The starting design was a 117-residue nanobody modelled against a 4'-phosphopantetheinyl transferase from Thermomonospora. Binding was judged throughout from the quality of computed interfaces, and neither the structures nor the outcomes were measured in an experiment.

Target sequence: MSAADGARFTDSGGVDLADALRLGRAAERTGPAVLARALTERELCECRLAGDRFITEAAIRFSIKESVVKALGGLPPGGRLRDIEVGPAAGDALHRRVRLHGPVRERAAARSGEELRAGAAEWAPGLVLGWAIGTTGRS

Starting nanobody: QVQLQESGGGLVQPGGSLRLSCAASGSSVSSLFLGWYRQAPGKQRELVAAIDTNGRTNYADSVKGRFTISRDNAKNTVYLQMNSLKPEDTAVYYCTAIDPYEYTRYWGQGTQVTVSS

This is the structural model for those sequences.
Amino acid sequence: MSAADGARFTDSGGVDLADALRLGRAAERTGPAVLARALTERELCECRLAGDRFITEAAIRFSIKESVVKALGGLPPGGRLRDIEVGPAAGDALHRRVRLHGPVRERAAARSGEELRAGAAEWAPGLVLGWAIGTTGRS
Amino acid sequence: QVQLQESGGGLVQPGGSLRLSCAASGSSVSSLFLGWYRQAPGKQRELVAAIDTNGRTNYADSVKGRFTISRDNAKNTVYLQMNSLKPEDTAVYYCTAIDPYEYTRYWGQGTQVTVSS
Repeated sequence: MSAADGARFTDSGGVDLADALRLGRAAERTGPAVLARALTERELCECRLAGDRFITEAAIRFSIKESVVKALGGLPPGGRLRDIEVGPAAGDALHRRVRLHGPVRERAAARSGEELRAGAAEWAPGLVLGWAIGTTGRS
Repeated sequence: QVQLQESGGGLVQPGGSLRLSCAASGSSVSSLFLGWYRQAPGKQRELVAAIDTNGRTNYADSVKGRFTISRDNAKNTVYLQMNSLKPEDTAVYYCTAIDPYEYTRYWGQGTQVTVSS
């Protein structure tokens, strides 16, 4: 591992594959309420604005949330997936901003100097690869 | 930054086997999300196999049980072992990598696999 690689991945990371087709079928059976337990109102609004890509945008967010959970070693007591808020694509289609709330924010802060960076890509039709990586405050 | 060089393609009879190699430089394969895609004439590029930084794999349904992706961190190389090849596997096969720190996807130049009698 080069010195640059060591600086990038020294503490934590998580990766998740999300099945957008399976998620879409679940949402069709029960309506968007199944998504509301995991998504904030801002996230739901952003998914709705995506039109035909609603389920894909939801799957991206689920994949990143699961990746953050893995990077943090699980959800803390009282933590919810809604506490991991994933933003829309920011110029670079693969990068996604993450904002942490509540007990999840506290767990991340306790891991000292960790800054979470997240991304996602459509890995295959109906399959989203999401990731979250922690950095130790290195630039 | 990351450079990918494929090799091992060629002509093979139906039922035969080939092993594709993709040598990476500019970053360690242990730090990258890696995969193989293929593109047949007149068709869109499609995922064949992928391996994440933890070694977890994913395969297209059309190749499950016949193809195996693997990597060798010491050689900085990712492989695609292709067994029981069929004419529909004929395509240009591309190695791809995602660098999660740079939010960048890289592609190799491709290697032709032709399955024909």

Residues are numbered sequentially along each chain, not by an antibody scheme. The nanobody sat on a largely hydrophobic stretch of the target's strands. Its F33, in CDR1, lay against target V15, L129 and W131, while its L47, A50, I98 and R105 surrounded target W123, whose backbone made a hydrogen bond with binder Y37. In CDR3, P100 rested on target W131, Y101 reached target I133, and Y103 lay against target L94, H95 and W131. Binder D99 and E102 formed salt bridges with target R8, and R56 in CDR2 stood near target K70.

The first design, T53->V/I98->Q/P100->Y, was predicted to bind much worse than the start, and its position on the target could not be modelled with confidence. T53 had made no lasting contact, but I98 had touched target W123 and W131, and P100 had both packed and hydrogen-bonded with W131. A polar glutamine and a large tyrosine may have fitted this aromatic surface poorly, though their effects could not be separated.

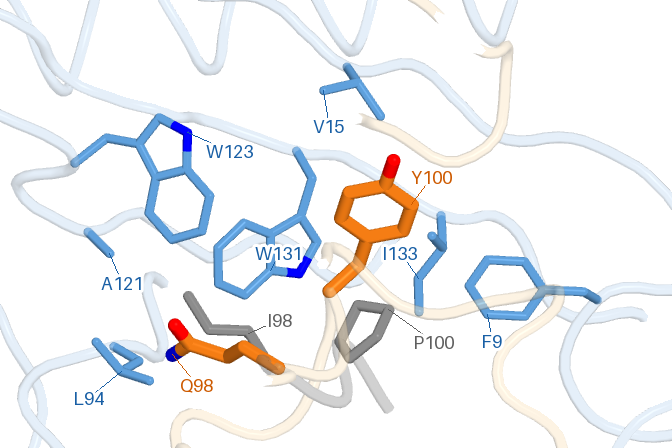
P100->Y and I98->Q overlaid on the earlier pose near target W123 and W131, with old side chains gray, new ones orange and target residues blue. Here and below, any dashes link polar atoms that lie close in one sampled model; the discussion ignores those that don't recur across predictions.

S28->T/F33->Y was strongly disfavored by the calculation and likewise gave no reliable pose. In CDR1, S28 had no consistent target partner, whereas F33 lay among target V15, L129 and W131. The added hydroxyl may have been hard to accommodate there, but it was not tested alone.

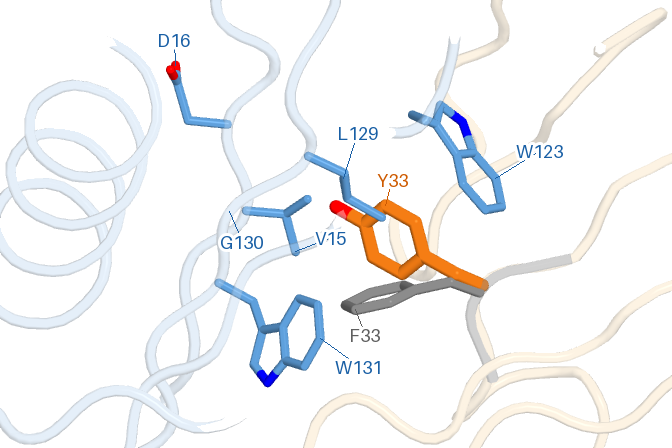
F33->Y overlaid on the earlier pose beside target V15, L129 and W131.

Y101->F left the predicted affinity about the same, so the start remained the working design. The tyrosine had hydrogen-bonded to the backbone of target R8 and F9. Phenylalanine lost those bonds, kept the packing on target R8 and I133, and made a backbone hydrogen bond to target R117. The hydroxyl therefore seemed dispensable.

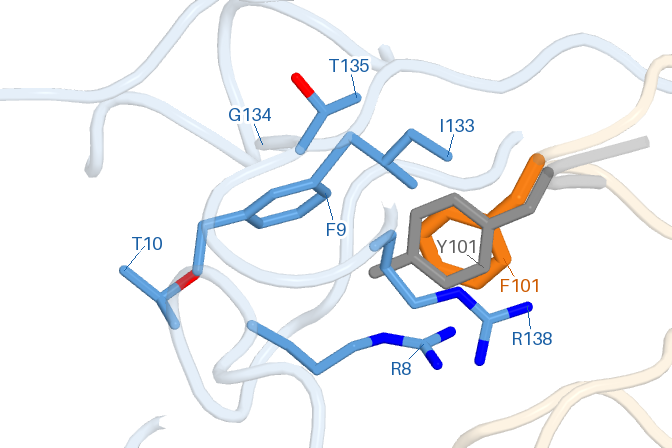
Y101->F with target R8, F9 and I133.

F33->R was expected to reduce affinity sharply, with no dependable placement of the binder. This single mutation put a flexible, charged side chain where a ring had met target V15, L129 and W131. Burying a charge without a partner is costly, which plausibly explained the loss.

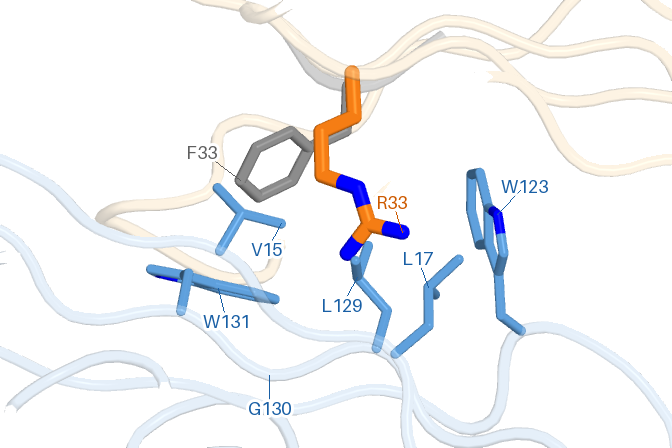
F33->R overlaid on the earlier pose near target V15, L129 and W131.

G35->L/P100->F/Y103->H was far inferior by the score, and its pose was uncertain. G35 had only grazed target W123, so leucine added bulk where there may have been little room. The design also gave up the proline against target W131 and the tyrosine that hydrogen-bonded to target R117. Any of these changes could have been responsible.

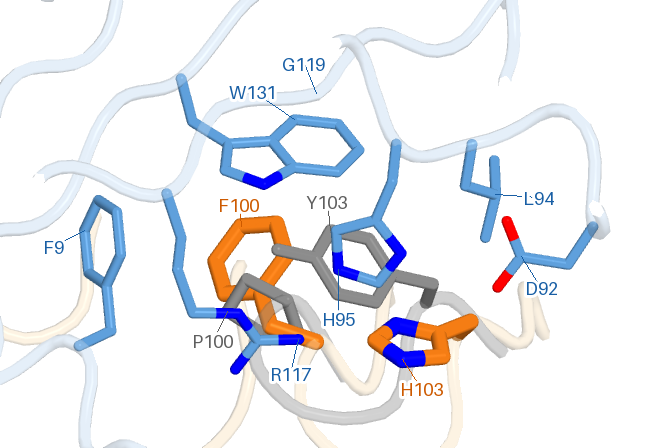
Y103->H and P100->F near target L94, H95, R117 and W131.

Y101->W/Y103->F was predicted to bind much better and became the working design. W101 kept the contact with target I133 but lost those with R8 and F9. F103 gave up the tyrosine's hydrogen bond to target R117, retained L94, H95 and W131, and now also packed against R117, A118, G119 and I133. Its backbone hydrogen-bonded with that of target L94. Without a hydroxyl the ring may have settled more closely onto the strands, although the gain belonged to the pair of mutations.

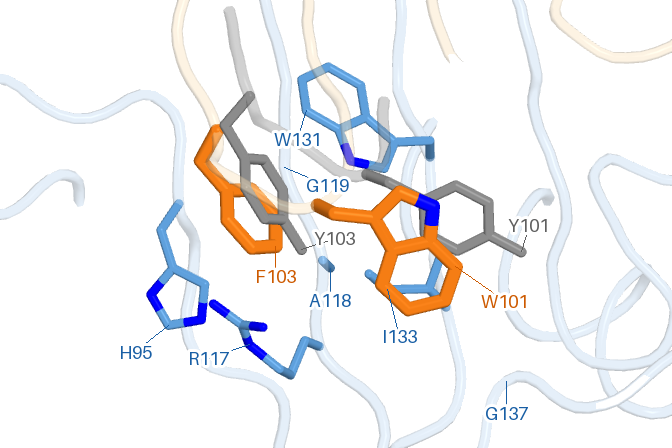
Y103->F and Y101->W among target H95, R117, G119, W131 and I133.

The calculation strongly disfavored F33->H/N54->V/T104->K. Histidine kept the contacts with target V15, L129 and W131 but lost one with target F9, which the phenylalanine reached in the working design. Position 54 in CDR2 had no stable contact before or after, and position 104 in CDR3 still only brushed target L94. The clearest change at the interface was thus the smaller, more polar ring at 33.

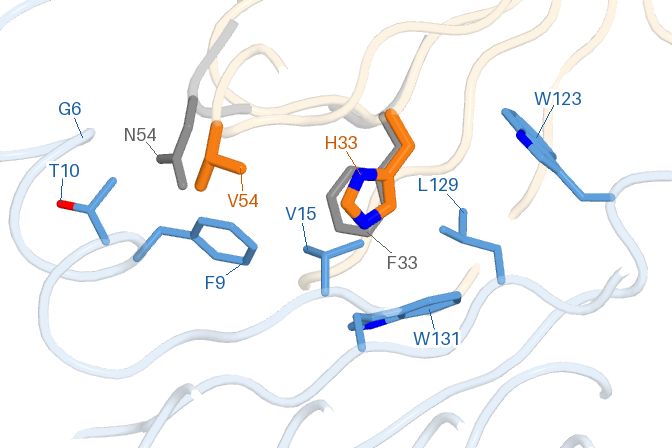
F33->H and N54->V with target F9, V15, L129 and W131.

F33->H alone was also predicted to bind much worse. The histidine again held target V15, L129 and W131 and missed F9. It added a contact with target W123, and binder W101 reached target A7, but these did not compensate. In this setting, the more hydrophobic phenylalanine appeared to suit the patch better.

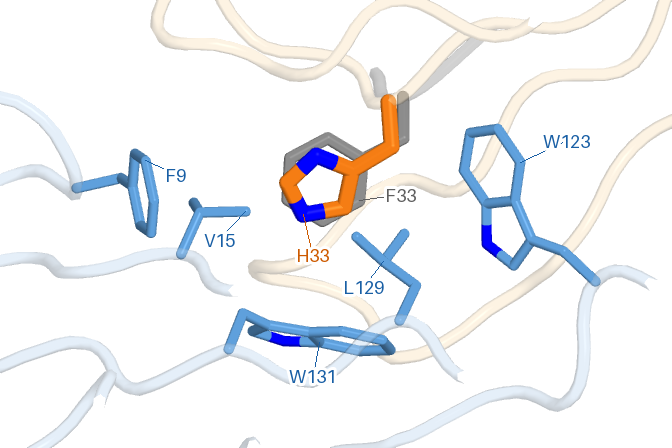
F33->H beside target F9, V15, W123, L129 and W131.

With R105->F, the design was far inferior by the score and had no trustworthy pose. This CDR3 arginine had lain against target W123 and hydrogen-bonded to the backbone of target E122. Phenylalanine can pack against a tryptophan, but its rigid ring cannot donate that bond, so the position may have needed both reach and a polar tip.

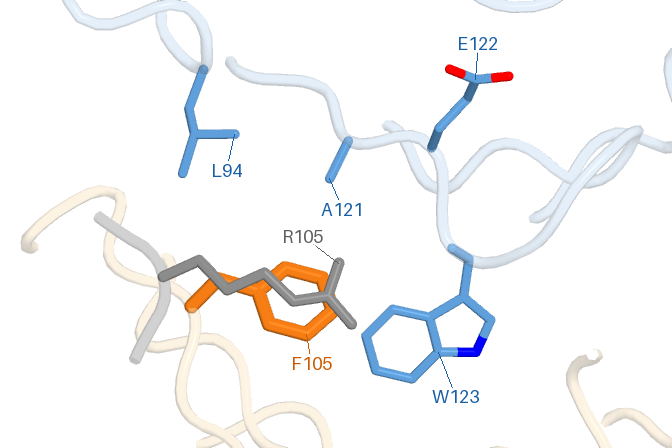
R105->F near target E122 and W123.

P100->N/F103->N was expected to reduce affinity greatly, and the binder could not be placed with any certainty. P100 had touched target F9 and W131, and F103 had covered the broad patch around target L94, G119 and W131. Small polar amides probably could not replace that packing, and losing proline may also have loosened the loop.

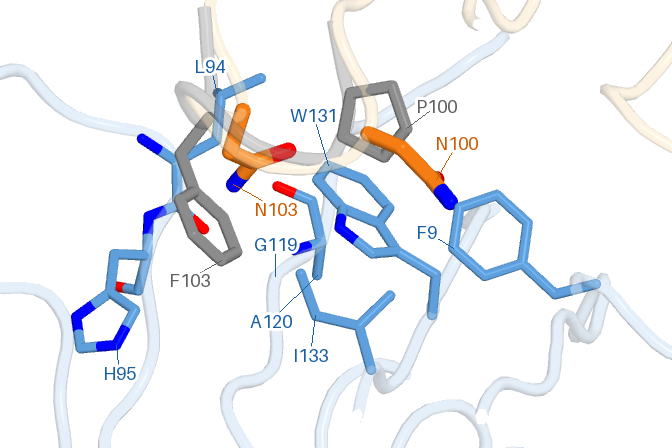
F103->N and P100->N overlaid on the earlier pose near target F9, L94 and W131.

T53->I/W101->R/T104->K was roughly level by the score and was not carried forward. In CDR2, isoleucine turned a glancing contact with target F9 into packing on F9 and V15. R101 kept target I133, spread along A7, R8 and F9, and hydrogen-bonded to the A7 backbone. K104, like the threonine, scarcely met target L94. The extra contacts brought no net benefit, perhaps because gains and losses cancelled.

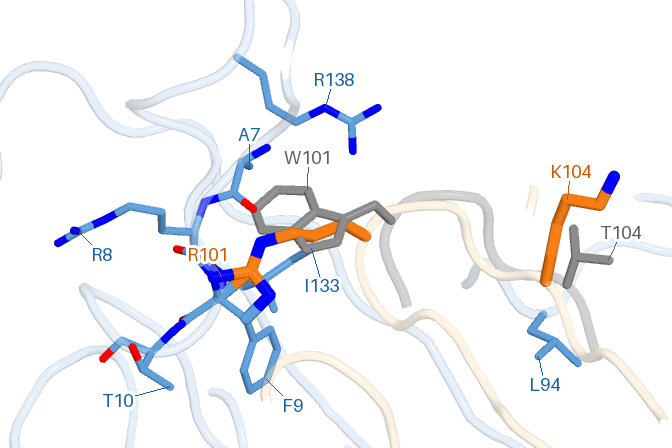
W101->R and T104->K with target A7, R8, F9, L94 and I133.

F33->H/N54->V/R56->G was expected to enhance affinity and became the new working design. H33 again lacked the contact with target F9, but V54 now packed on target V15, and glycine removed the positive charge near target K70. Target W123 gained binder N58 as a neighbor and lost I98. Since F33->H had been disfavored both alone and alongside N54->V and T104->K, R56->G was the likeliest source of the difference. It may have relieved repulsion or let CDR2 shift, but it was never tested by itself.

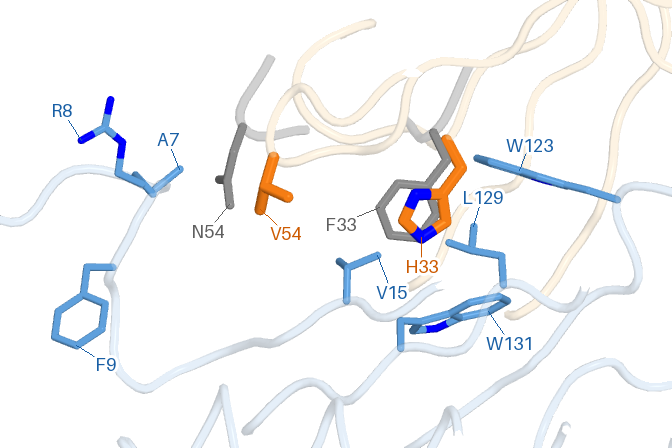
F33->H and N54->V near target F9, V15, L129 and W131.

H33->I/W101->A was predicted to bind much worse. Isoleucine touched the same target residues as histidine, V15, L129 and W131. Alanine, however, only skimmed target R117 and I133, where tryptophan had packed on I133 and T135. Binder Y37 and T96 gained packing on target W123, while N58 lost it and L47 left target A124. Lost bulk at 101 was a plausible cause, though the mutation at 33 could have contributed.

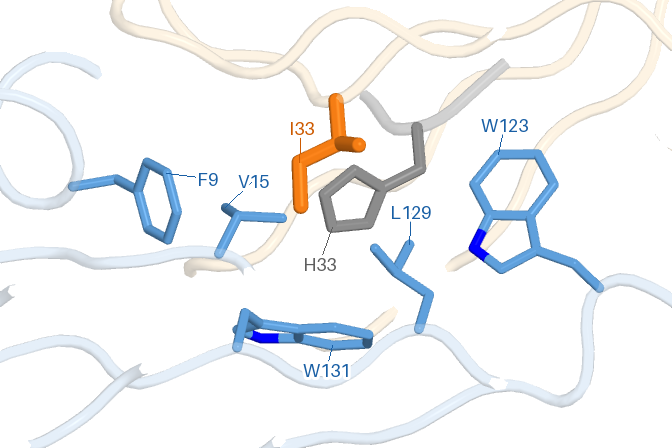
H33->I beside target V15, W123, L129 and W131.

H33->L/A50->S/I98->V was heavily disfavored by the calculation. Leucine preserved the contacts at 33, serine in CDR2 loosened the packing that alanine had made on target W123, and V98 exchanged target L94 for W123 while keeping W131. Binder Y37, T96, N58 and L47 shifted their contacts as in the previous design, and R105 regained its bond to the target E122 backbone. These changes did not clearly explain so large a loss, although both designs had removed the ring at 33.

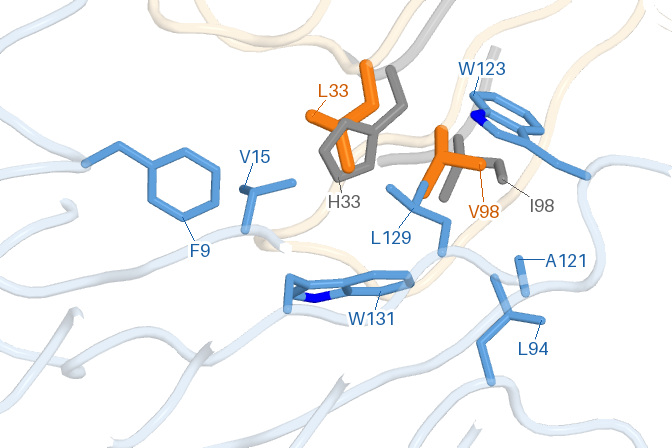
H33->L and I98->V with target V15, L94, W123 and W131.

P100->W/F103->L was far inferior by the score, and the nanobody adopted a different pose. Both positions left target W131: W100 lay against target G24, A27, L35, F54 and I55, and L103 against target P32 and L44. These contacts suggested that the altered CDR3 no longer fitted its original site, and did not amount to a better alternative.

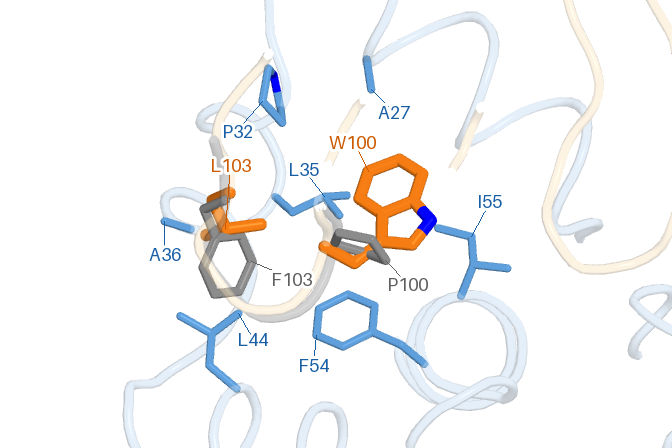
F103->L and P100->W near target P32, L35, L44 and F54, with the old binder overlaid on the new pose.

For D52->Y/F103->V, the calculation predicted much worse binding and found no convincing pose. D52 in CDR2 had fitted against target V15 and W123, where tyrosine may have been too large. Valine probably could not span the surface that F103 had covered between target L94, G119 and W131. Neither mutation was isolated.

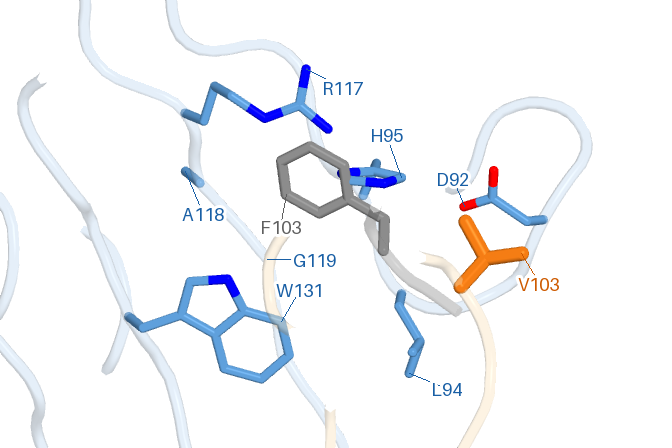
F103->V near target L94, H95, G119 and W131.

T53->I was superior by the score and was kept. The threonine had made only slight contact with target V15, whereas isoleucine packed on target F9. Binder V54 also reached F9 and D52 gained target L129, while H33 lost target V15. A larger nonpolar side chain apparently helped CDR2 cover the phenylalanine. The same mutation had earlier been part of a neutral design, where its companions or the different background may have masked a benefit.

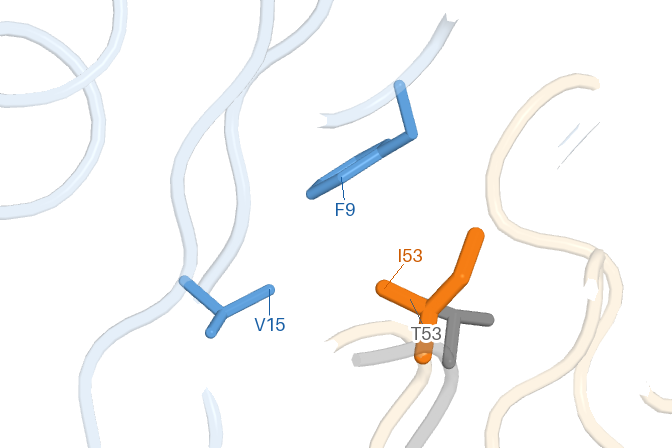
T53->I with target F9 and V15.

This last working design was the best overall, with a confidently modelled interface and much better predicted binding than the start. It carried F33->H/T53->I/N54->V/R56->G/Y101->W/Y103->F.

Final nanobody: QVQLQESGGGLVQPGGSLRLSCAASGSSVSSLHLGWYRQAPGKQRELVAAIDIVGGTNYADSVKGRFTISRDNAKNTVYLQMNSLKPEDTAVYYCTAIDPWEFTRYWGQGTQVTVSS

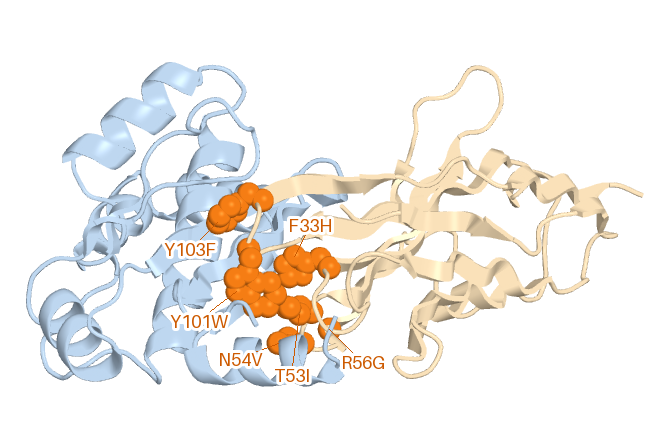
The final complex, with the target pale blue, the binder pale orange and side chains that differ from the start shown as orange spheres.

Taken together, the predictions favored a binder that covered target W123 and W131 closely and extended nonpolar packing to F9 and I133. In CDR3, they favored P100 against target W131 and phenylalanine at 103 across target L94, H95 and R117 to G119. Every design that replaced P100 or F103 was strongly disfavored, though always with other mutations present. Position 101 accepted several large side chains, with tryptophan retained, and arginine was preferred to phenylalanine at 105. Binder Y37, L47, A50 and N58 supported the contact with target W123, I98 lay on W131, and D99 finished in a salt bridge with target R138.

In CDR2, the calculation favored isoleucine at 53 against target F9, along with a combination that put valine at 54 and removed the positive charge at 56. At 33, it supported phenylalanine against target L129 and W131, and histidine only together with those changes at 54 and 56. The predictions argued against a charge at 33, and more tentatively against shrinking 101 or 103 and placing bulky or polar side chains at 100.